Researcher: The target is a polyketide cyclase / dehydrase and lipid transport protein from Halobacteria.

Target sequence: MNHIELFAEIDAPPAVVWEVLLEFDSYPEWNPFVRAIEGVPVEGERLRVRIRPPGSRAVTFRPKVTAIEENRRFVWQGRLGIPFAFDGYHEFHLEPIDGGKRTRLLHRETFRGALVPLLFDRERLERGFREMNEALGERAERRAAVEA

Starting minibinder: MKTKREKVLEIFFKLYKENPEESKEEFKEQKEENPDITLIGEEPKTEEEEIVYYMFMYYYDRFFLDEEDL

Predicted starting complex, target first:
């Protein structure tokens, strides 16, 4: 099974990380991978998401929110191009650590489809996710410092 | 030996033929959401080619394809 799975530890409580994650209007200010995201973050609703993977032009797609659990997880499923060609299951999971003062982020994407064996580029995808995780952490940490 | 481009196009033509109405719906949505994607190379002669070549270009600009594979 092809997937990208990255962890990050963020010096902010899960509630603060969650606030940054769901402030969709702010994504162009901080998120180097997800350049824009619009919609209502409710299970079953479709979002409008523009991504710019490293070294590529930005593209827009309409994933469906498949799970949202406050302060814990946000998941969407999106199809890129022709049906069954390259589907992604994009997950953010937040776990409290250090008594809830800090967060462990699990950022995962699972890929399925007929083009996956030909098009999956782990290094490029991991680079984009690392950049996003770092930016998310930095923004959440700044917010937590102000609110403390 | 088939190029990565030829392999990808063959898969797209197969998927289109198996799911033509879903492919047409996806094409309409993607063209609306990504109006600046343009075709490179041969002009499409059929609706099937138009959709398949557009979807190929959709993927070309992503991290999935190297420019050298085209």

Modeller: All structures and binding outcomes here are computational estimates, and none has been measured.

Researcher: Might the variant with threonine in place of the binder's Ile11 be expected to bind more poorly?

Modeller: No; binding should be similar. Ile11, in helix 1, rests against the target's Leu115. The more polar threonine keeps that contact and also reaches Ala114, so its similarly branched shape may be enough. The starting design remains the incumbent.

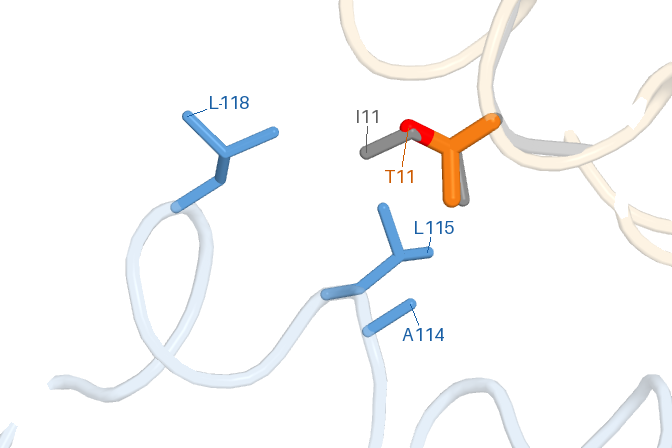
Threonine (orange) in place of the binder's Ile11 (gray), with target Ala114, Leu115 and Leu118 (blue). Each close-up shows one of several predicted models, with close polar atoms joined by dashes; the discussion ignores those that don't recur across predictions.

Researcher: Tell me whether arginine in place of Glu33, with tyrosine in place of Phe64, leaves the binder binding better or worse.

Modeller: Worse, by prediction. Glu33, in helix 2, forms salt bridges with the target's Arg48 and Arg62, while the loop residue Phe64 lies against the target's Leu80, Phe86 and Leu119. The variant cannot be placed reliably, so its contacts are unknown. Charge repulsion is a plausible cause, but the added hydroxyl could also contribute.

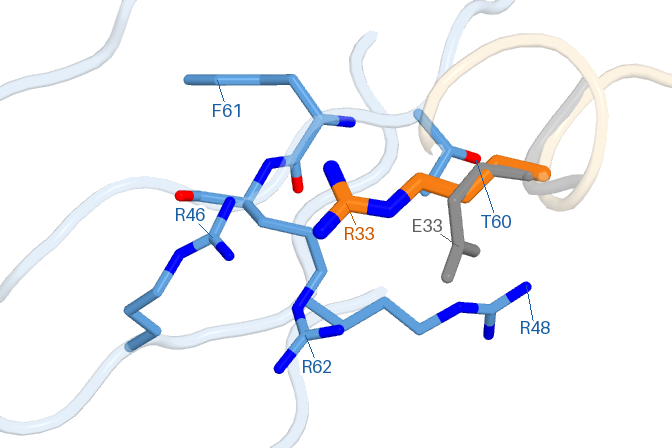
Arginine in place of Glu33, laid onto the earlier pose, with target Arg46, Arg48, Thr60 and Arg62.

Researcher: Does asparagine in place of the binder's own Arg62 render it less effective at binding?

Modeller: No; it is predicted to be about equally effective. At this end of helix 3, contact with the target's Val59 persists, while a backbone hydrogen bond to its Ser56 gives way to contact with its Arg57.

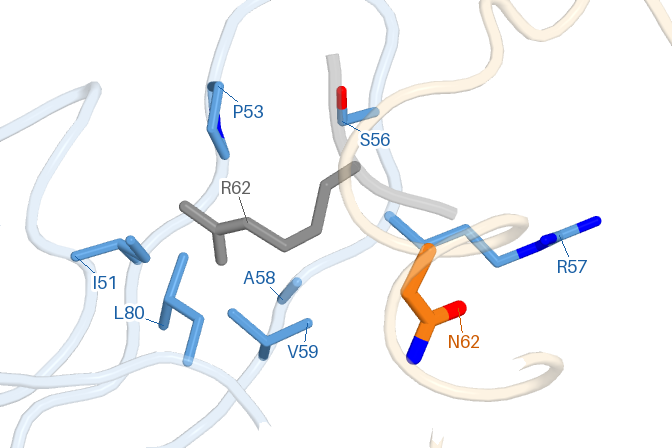
Asparagine in place of the binder's Arg62, with target Ser56, Arg57 and Val59.

Researcher: Will alanine in place of that same Arg62 let the binder engage the target more strongly?

Modeller: Yes, more strongly in the model, and this becomes the incumbent. Alanine keeps both interactions with the target's Ser56 and Val59. The binder's Tyr58 gains a hydrogen bond to the target's Thr60 backbone, while its Phe63 lets go of target Pro53 and Ser56. Asparagine also removes the charge, without benefit, so alanine's small size or helix preference may be what counts.

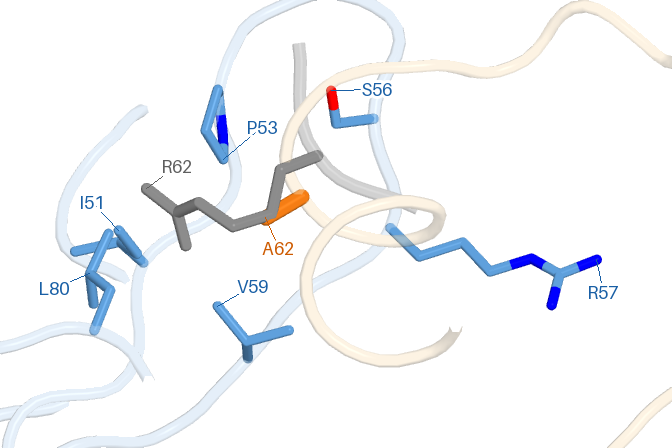
Alanine in place of the binder's Arg62, with target Pro53, Ser56, Arg57 and Val59.

Researcher: Categorise aspartate in place of the binder's Glu33, with phenylalanine in place of Tyr58: affinity-enhancing, affinity-reducing or affinity-neutral.

Modeller: Affinity-enhancing, by a large predicted margin, and both edits carry forward. The shorter acid still pairs with the target's Arg48 and Arg62. Phenylalanine, in helix 3, stays against the target's Val59 and Leu80 but gives up the bond to Thr60. The binder's Ser23 also comes to touch target Ile82. These modest shifts do not explain the size of the gain, and neither edit can be credited alone.

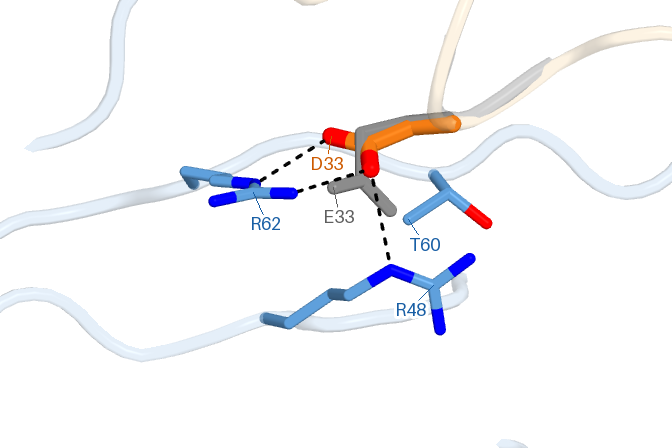
Aspartate in place of Glu33, with target Arg48, Thr60 and Arg62.

Researcher: Explain whether the binder gains or loses affinity with leucine in place of Phe58.

Modeller: Neither; predicted affinity is conserved, so phenylalanine stays. Leucine covers the same target residues, Val59 and Leu80, which suggests that a hydrophobic side chain can serve here without an aromatic ring.

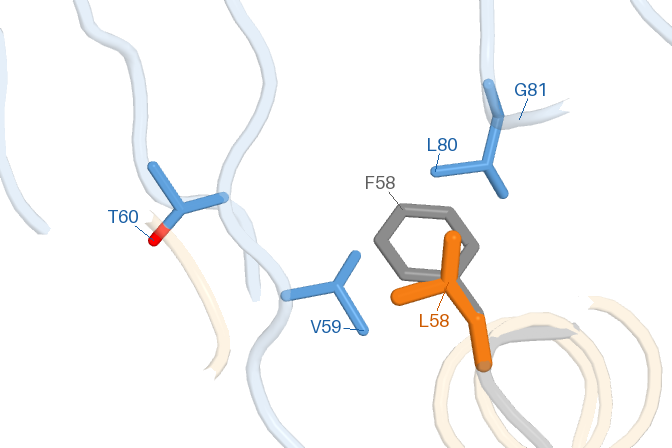
Leucine in place of Phe58, with target Val59, Thr60, Leu80 and Gly81.

Researcher: Might the variant with serine in place of the binder's Phe63 be expected to bind more poorly?

Modeller: No; binding should be similar, and the incumbent stands. This loop position loses its packing against the target's Leu80, Phe86 and Leu119 but keeps its backbone hydrogen bond to Arg124. The binder's neighbouring Phe64 picks up target Leu80 and Phe86, which may compensate.

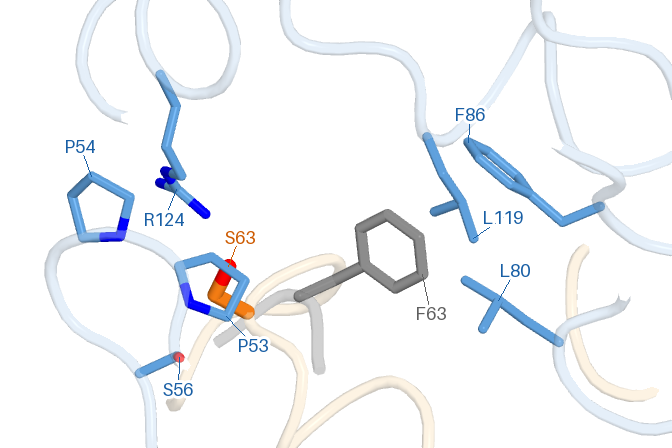
Serine in place of Phe63, with target Leu80, Phe86, Leu119 and Arg124.

Researcher: Tell me whether leucine in place of Phe12 leaves the binder binding better or worse than the incumbent.

Modeller: Better, as computed, and the edit is kept. Both side chains reach from helix 1 to the target's Ile82 and Leu115. Nearby, binder Val8 gains target Leu118, and binder Tyr59 trades contact with target Phe86 for contact with Gly81 and a hydrogen bond to the Ile82 backbone. Binder Leu15 loses Ile82. The smaller leucine may let the surfaces settle together more comfortably.

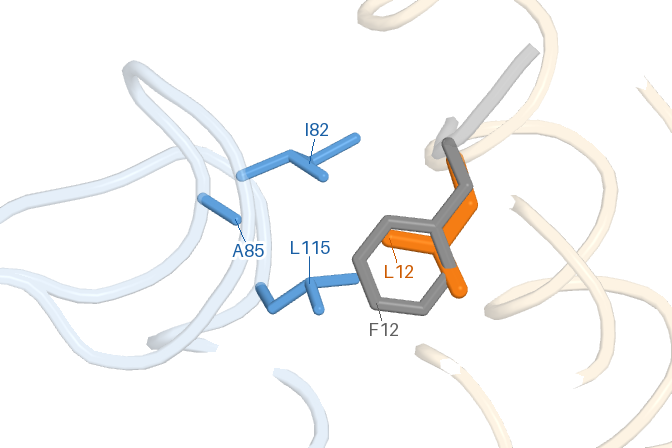
Leucine in place of Phe12, with target Ile82, Ala85 and Leu115.

Researcher: Does tryptophan in place of Ser23, with serine in place of Tyr59, render the binder less effective?

Modeller: Yes, less effective according to the prediction. Tyr59, in helix 3, sits among the target's Leu80, Gly81, Ala85, Leu115 and Leu119 and hydrogen-bonds to the target backbone. Serine only grazes target Ile82, Leu115 and Leu119. Tryptophan, in helix 2, keeps target Ile82 and adds Pro83. Losing the large ring probably costs packing, though the bulk at position 23 may hurt too.

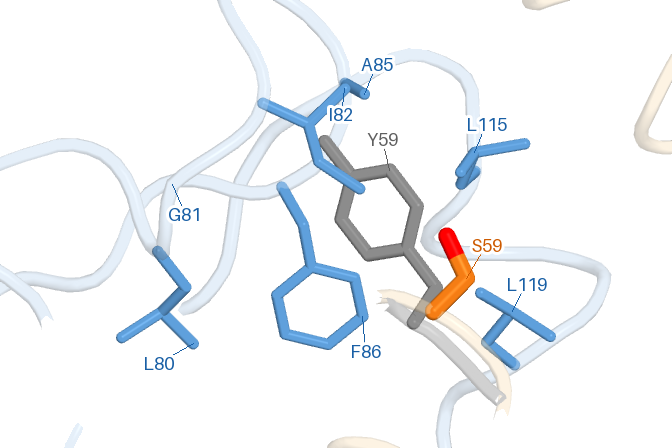
Serine in place of Tyr59, with target Leu80, Ile82, Leu115 and Leu119.

Researcher: Will phenylalanine in place of Tyr59 let the binder engage the target more strongly?

Modeller: No, about as strongly in the model, so tyrosine stays. The hydrogen bonds to the target's Leu80 and Ile82 backbone disappear, but the ring keeps its packing and adds target Phe86. The ring seems to matter more than the hydroxyl.

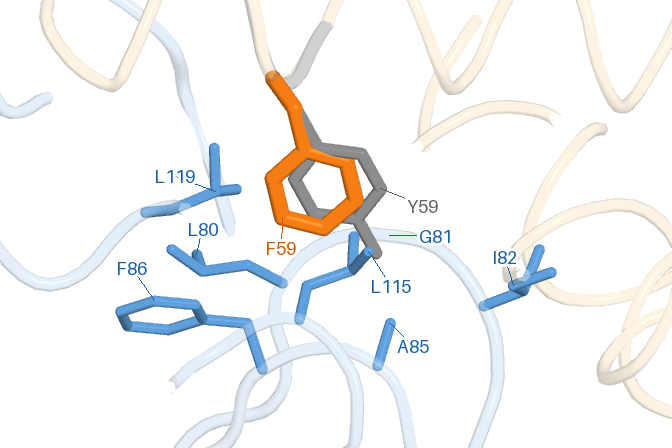
Phenylalanine in place of Tyr59, with target Leu80, Ile82, Phe86 and Leu115.

Researcher: Categorise phenylalanine in place of the binder's Leu65: affinity-enhancing, affinity-reducing or affinity-neutral.

Modeller: Affinity-neutral, by prediction. Neither side chain holds a steady contact with the target from this loop position, so the larger one apparently has little to add.

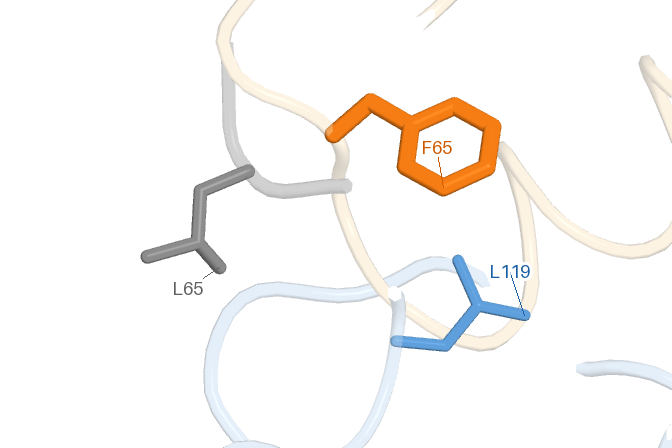
Phenylalanine in place of Leu65, with target Leu119 and the old binder laid onto the new pose.

Researcher: Explain whether the binder gains or loses affinity with methionine in place of Lys7.

Modeller: Neither; computed affinity is conserved. Both lean from helix 1 onto the target's Leu118. Lysine's hydrocarbon stem probably already supplies what methionine offers.

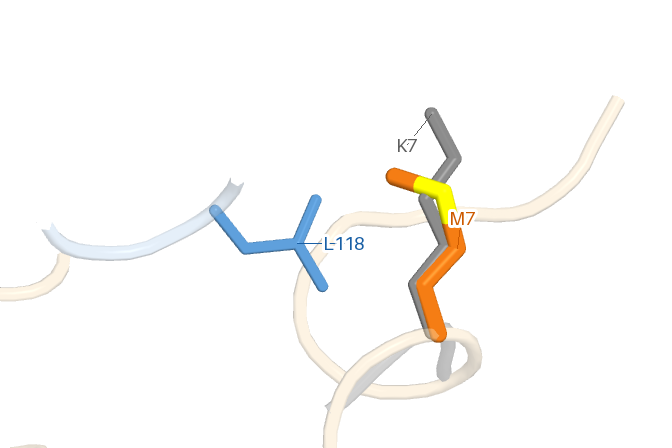
Methionine in place of Lys7, with target Leu118.

Researcher: Might the binder with leucine in place of Glu26 and tyrosine in place of Asp61 be expected to bind more poorly?

Modeller: No; binding should be similar, and neither edit is kept. In helix 2, leucine exchanges a salt bridge to the target's Arg79 for packing against Arg79 and Pro83. In helix 3, tyrosine replaces a salt bridge to the target's Arg57 with a hydrogen bond, while the bond between their backbones survives. The new contacts may offset the lost charge pairs.

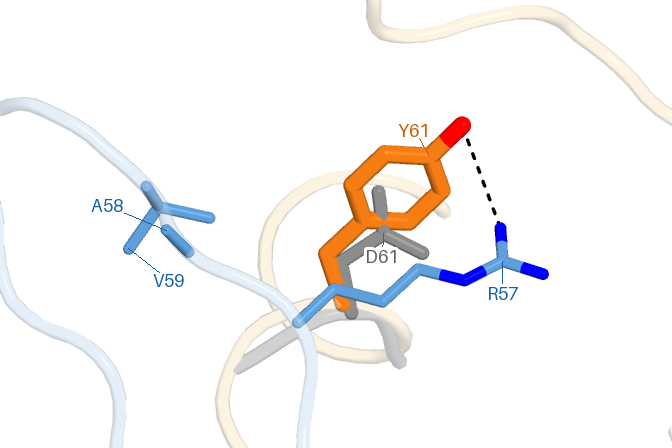
Tyrosine in place of Asp61, with target Arg57, Ala58 and Val59.

Researcher: Tell me whether alanine in place of Asp33 leaves the binder binding better or worse.

Modeller: Worse, the model predicts. Alanine still touches the target's Thr60 but loses the salt bridges to its Arg48 and Arg62, and binder Glu29 also slips off that Arg62. As a lone edit, it points to the value of an acid between these arginines.

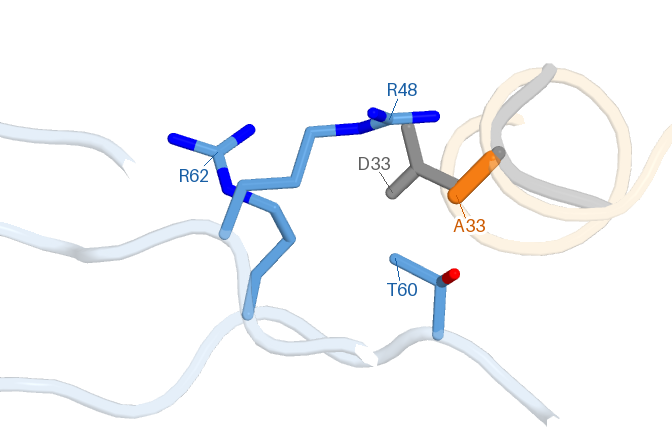
Alanine in place of Asp33, with target Arg48, Thr60 and Arg62.

Researcher: Does tyrosine in place of Ser23 render the binder less effective at binding?

Modeller: Yes, it is expected to be less effective. Tyrosine keeps the target's Ile82 and adds packing and a hydrogen bond to the backbone at Pro83, but binder Leu12 loses target Leu115. A bulky ring here may disturb neighbouring packing by more than its own contacts repay.

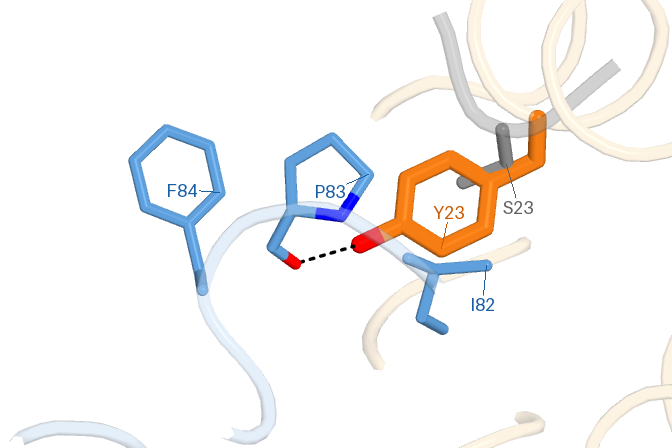
Tyrosine in place of Ser23, with target Ile82, Pro83 and Phe84.

Researcher: Will glycine in place of Phe63 let the binder engage the target more strongly?

Modeller: Yes, more strongly as modelled, making this the incumbent. The position gives up the target's Leu80, Phe86 and Leu119 and forms a backbone hydrogen bond to its Arg124. The binder's Phe64, Tyr59 and Leu15 gain target Leu80, Phe86 and Ile82 respectively, although hydrogen bonds to target Ile82 and Ser56 are lost. Serine also bonds to Arg124, without benefit in an earlier incumbent, so glycine's backbone freedom may be what helps.

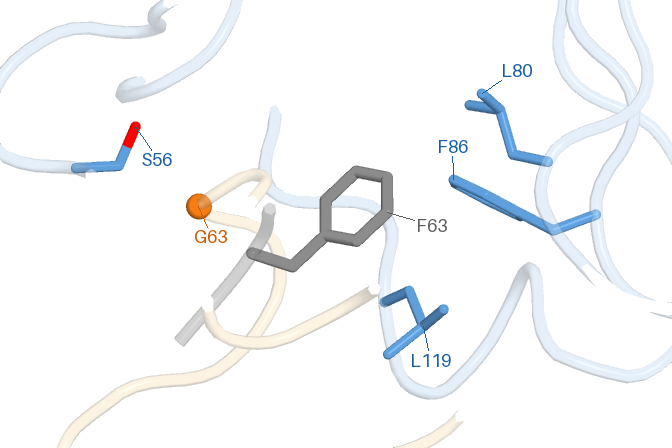
Glycine in place of Phe63, with target Ser56, Leu80, Phe86 and Leu119.

Researcher: Categorise threonine in place of Ile11 on this incumbent: affinity-enhancing, affinity-reducing or affinity-neutral.

Modeller: Affinity-neutral again in the prediction, so isoleucine stays. Either residue touches the target's Ala114 and Leu115, suggesting that this position tolerates some polarity.

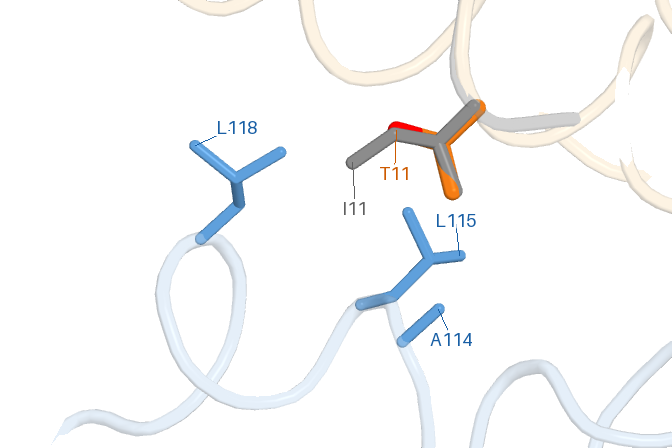
Threonine in place of Ile11, with target Ala114, Leu115 and Leu118.

Researcher: Which design is best overall?

Modeller: The one carrying Leu12, Asp33, Phe58, Ala62 and Gly63. It is predicted to bind far better than the start, with a confidently modelled interface.

Its sequence: MKTKREKVLEILFKLYKENPEESKEEFKEQKEDNPDITLIGEEPKTEEEEIVYYMFMFYYDAGFLDEEDL

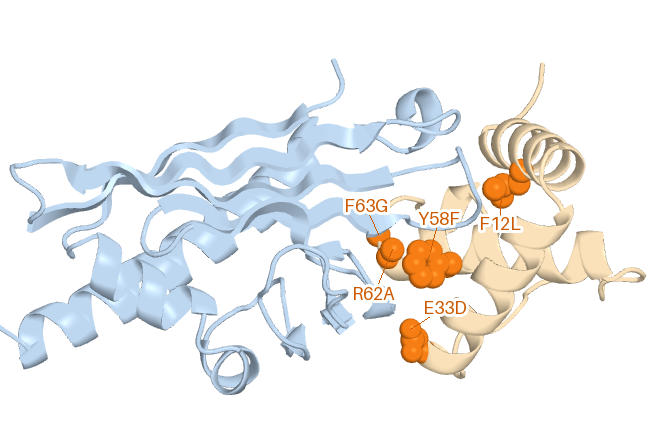
The final complex, with the target pale blue, the binder pale orange and side chains that differ from the start as orange spheres.

Researcher: What does this target want from a binder?

Modeller: The predictions favor hydrophobic cover for the target's Val59, Leu80, Ile82, Phe86, Leu115 and Leu119. On the binder, that means leucine at 12, phenylalanine or leucine at 58 and an aromatic ring at 59, supported by Leu15 and Phe64. Beside that patch, they favor an acid at binder position 33, facing the target's Arg48 and Arg62. Where helix 3 turns into a loop, they prefer alanine at 62 and glycine at 63. Binder positions 7, 11 and 65 tolerate the alternatives tried.

They argue against removing the acid at 33 or putting a bulky aromatic in place of the small Ser23. Reversing the charge at 33 and shrinking Tyr59 to serine also look unfavorable, though each appears only alongside another edit.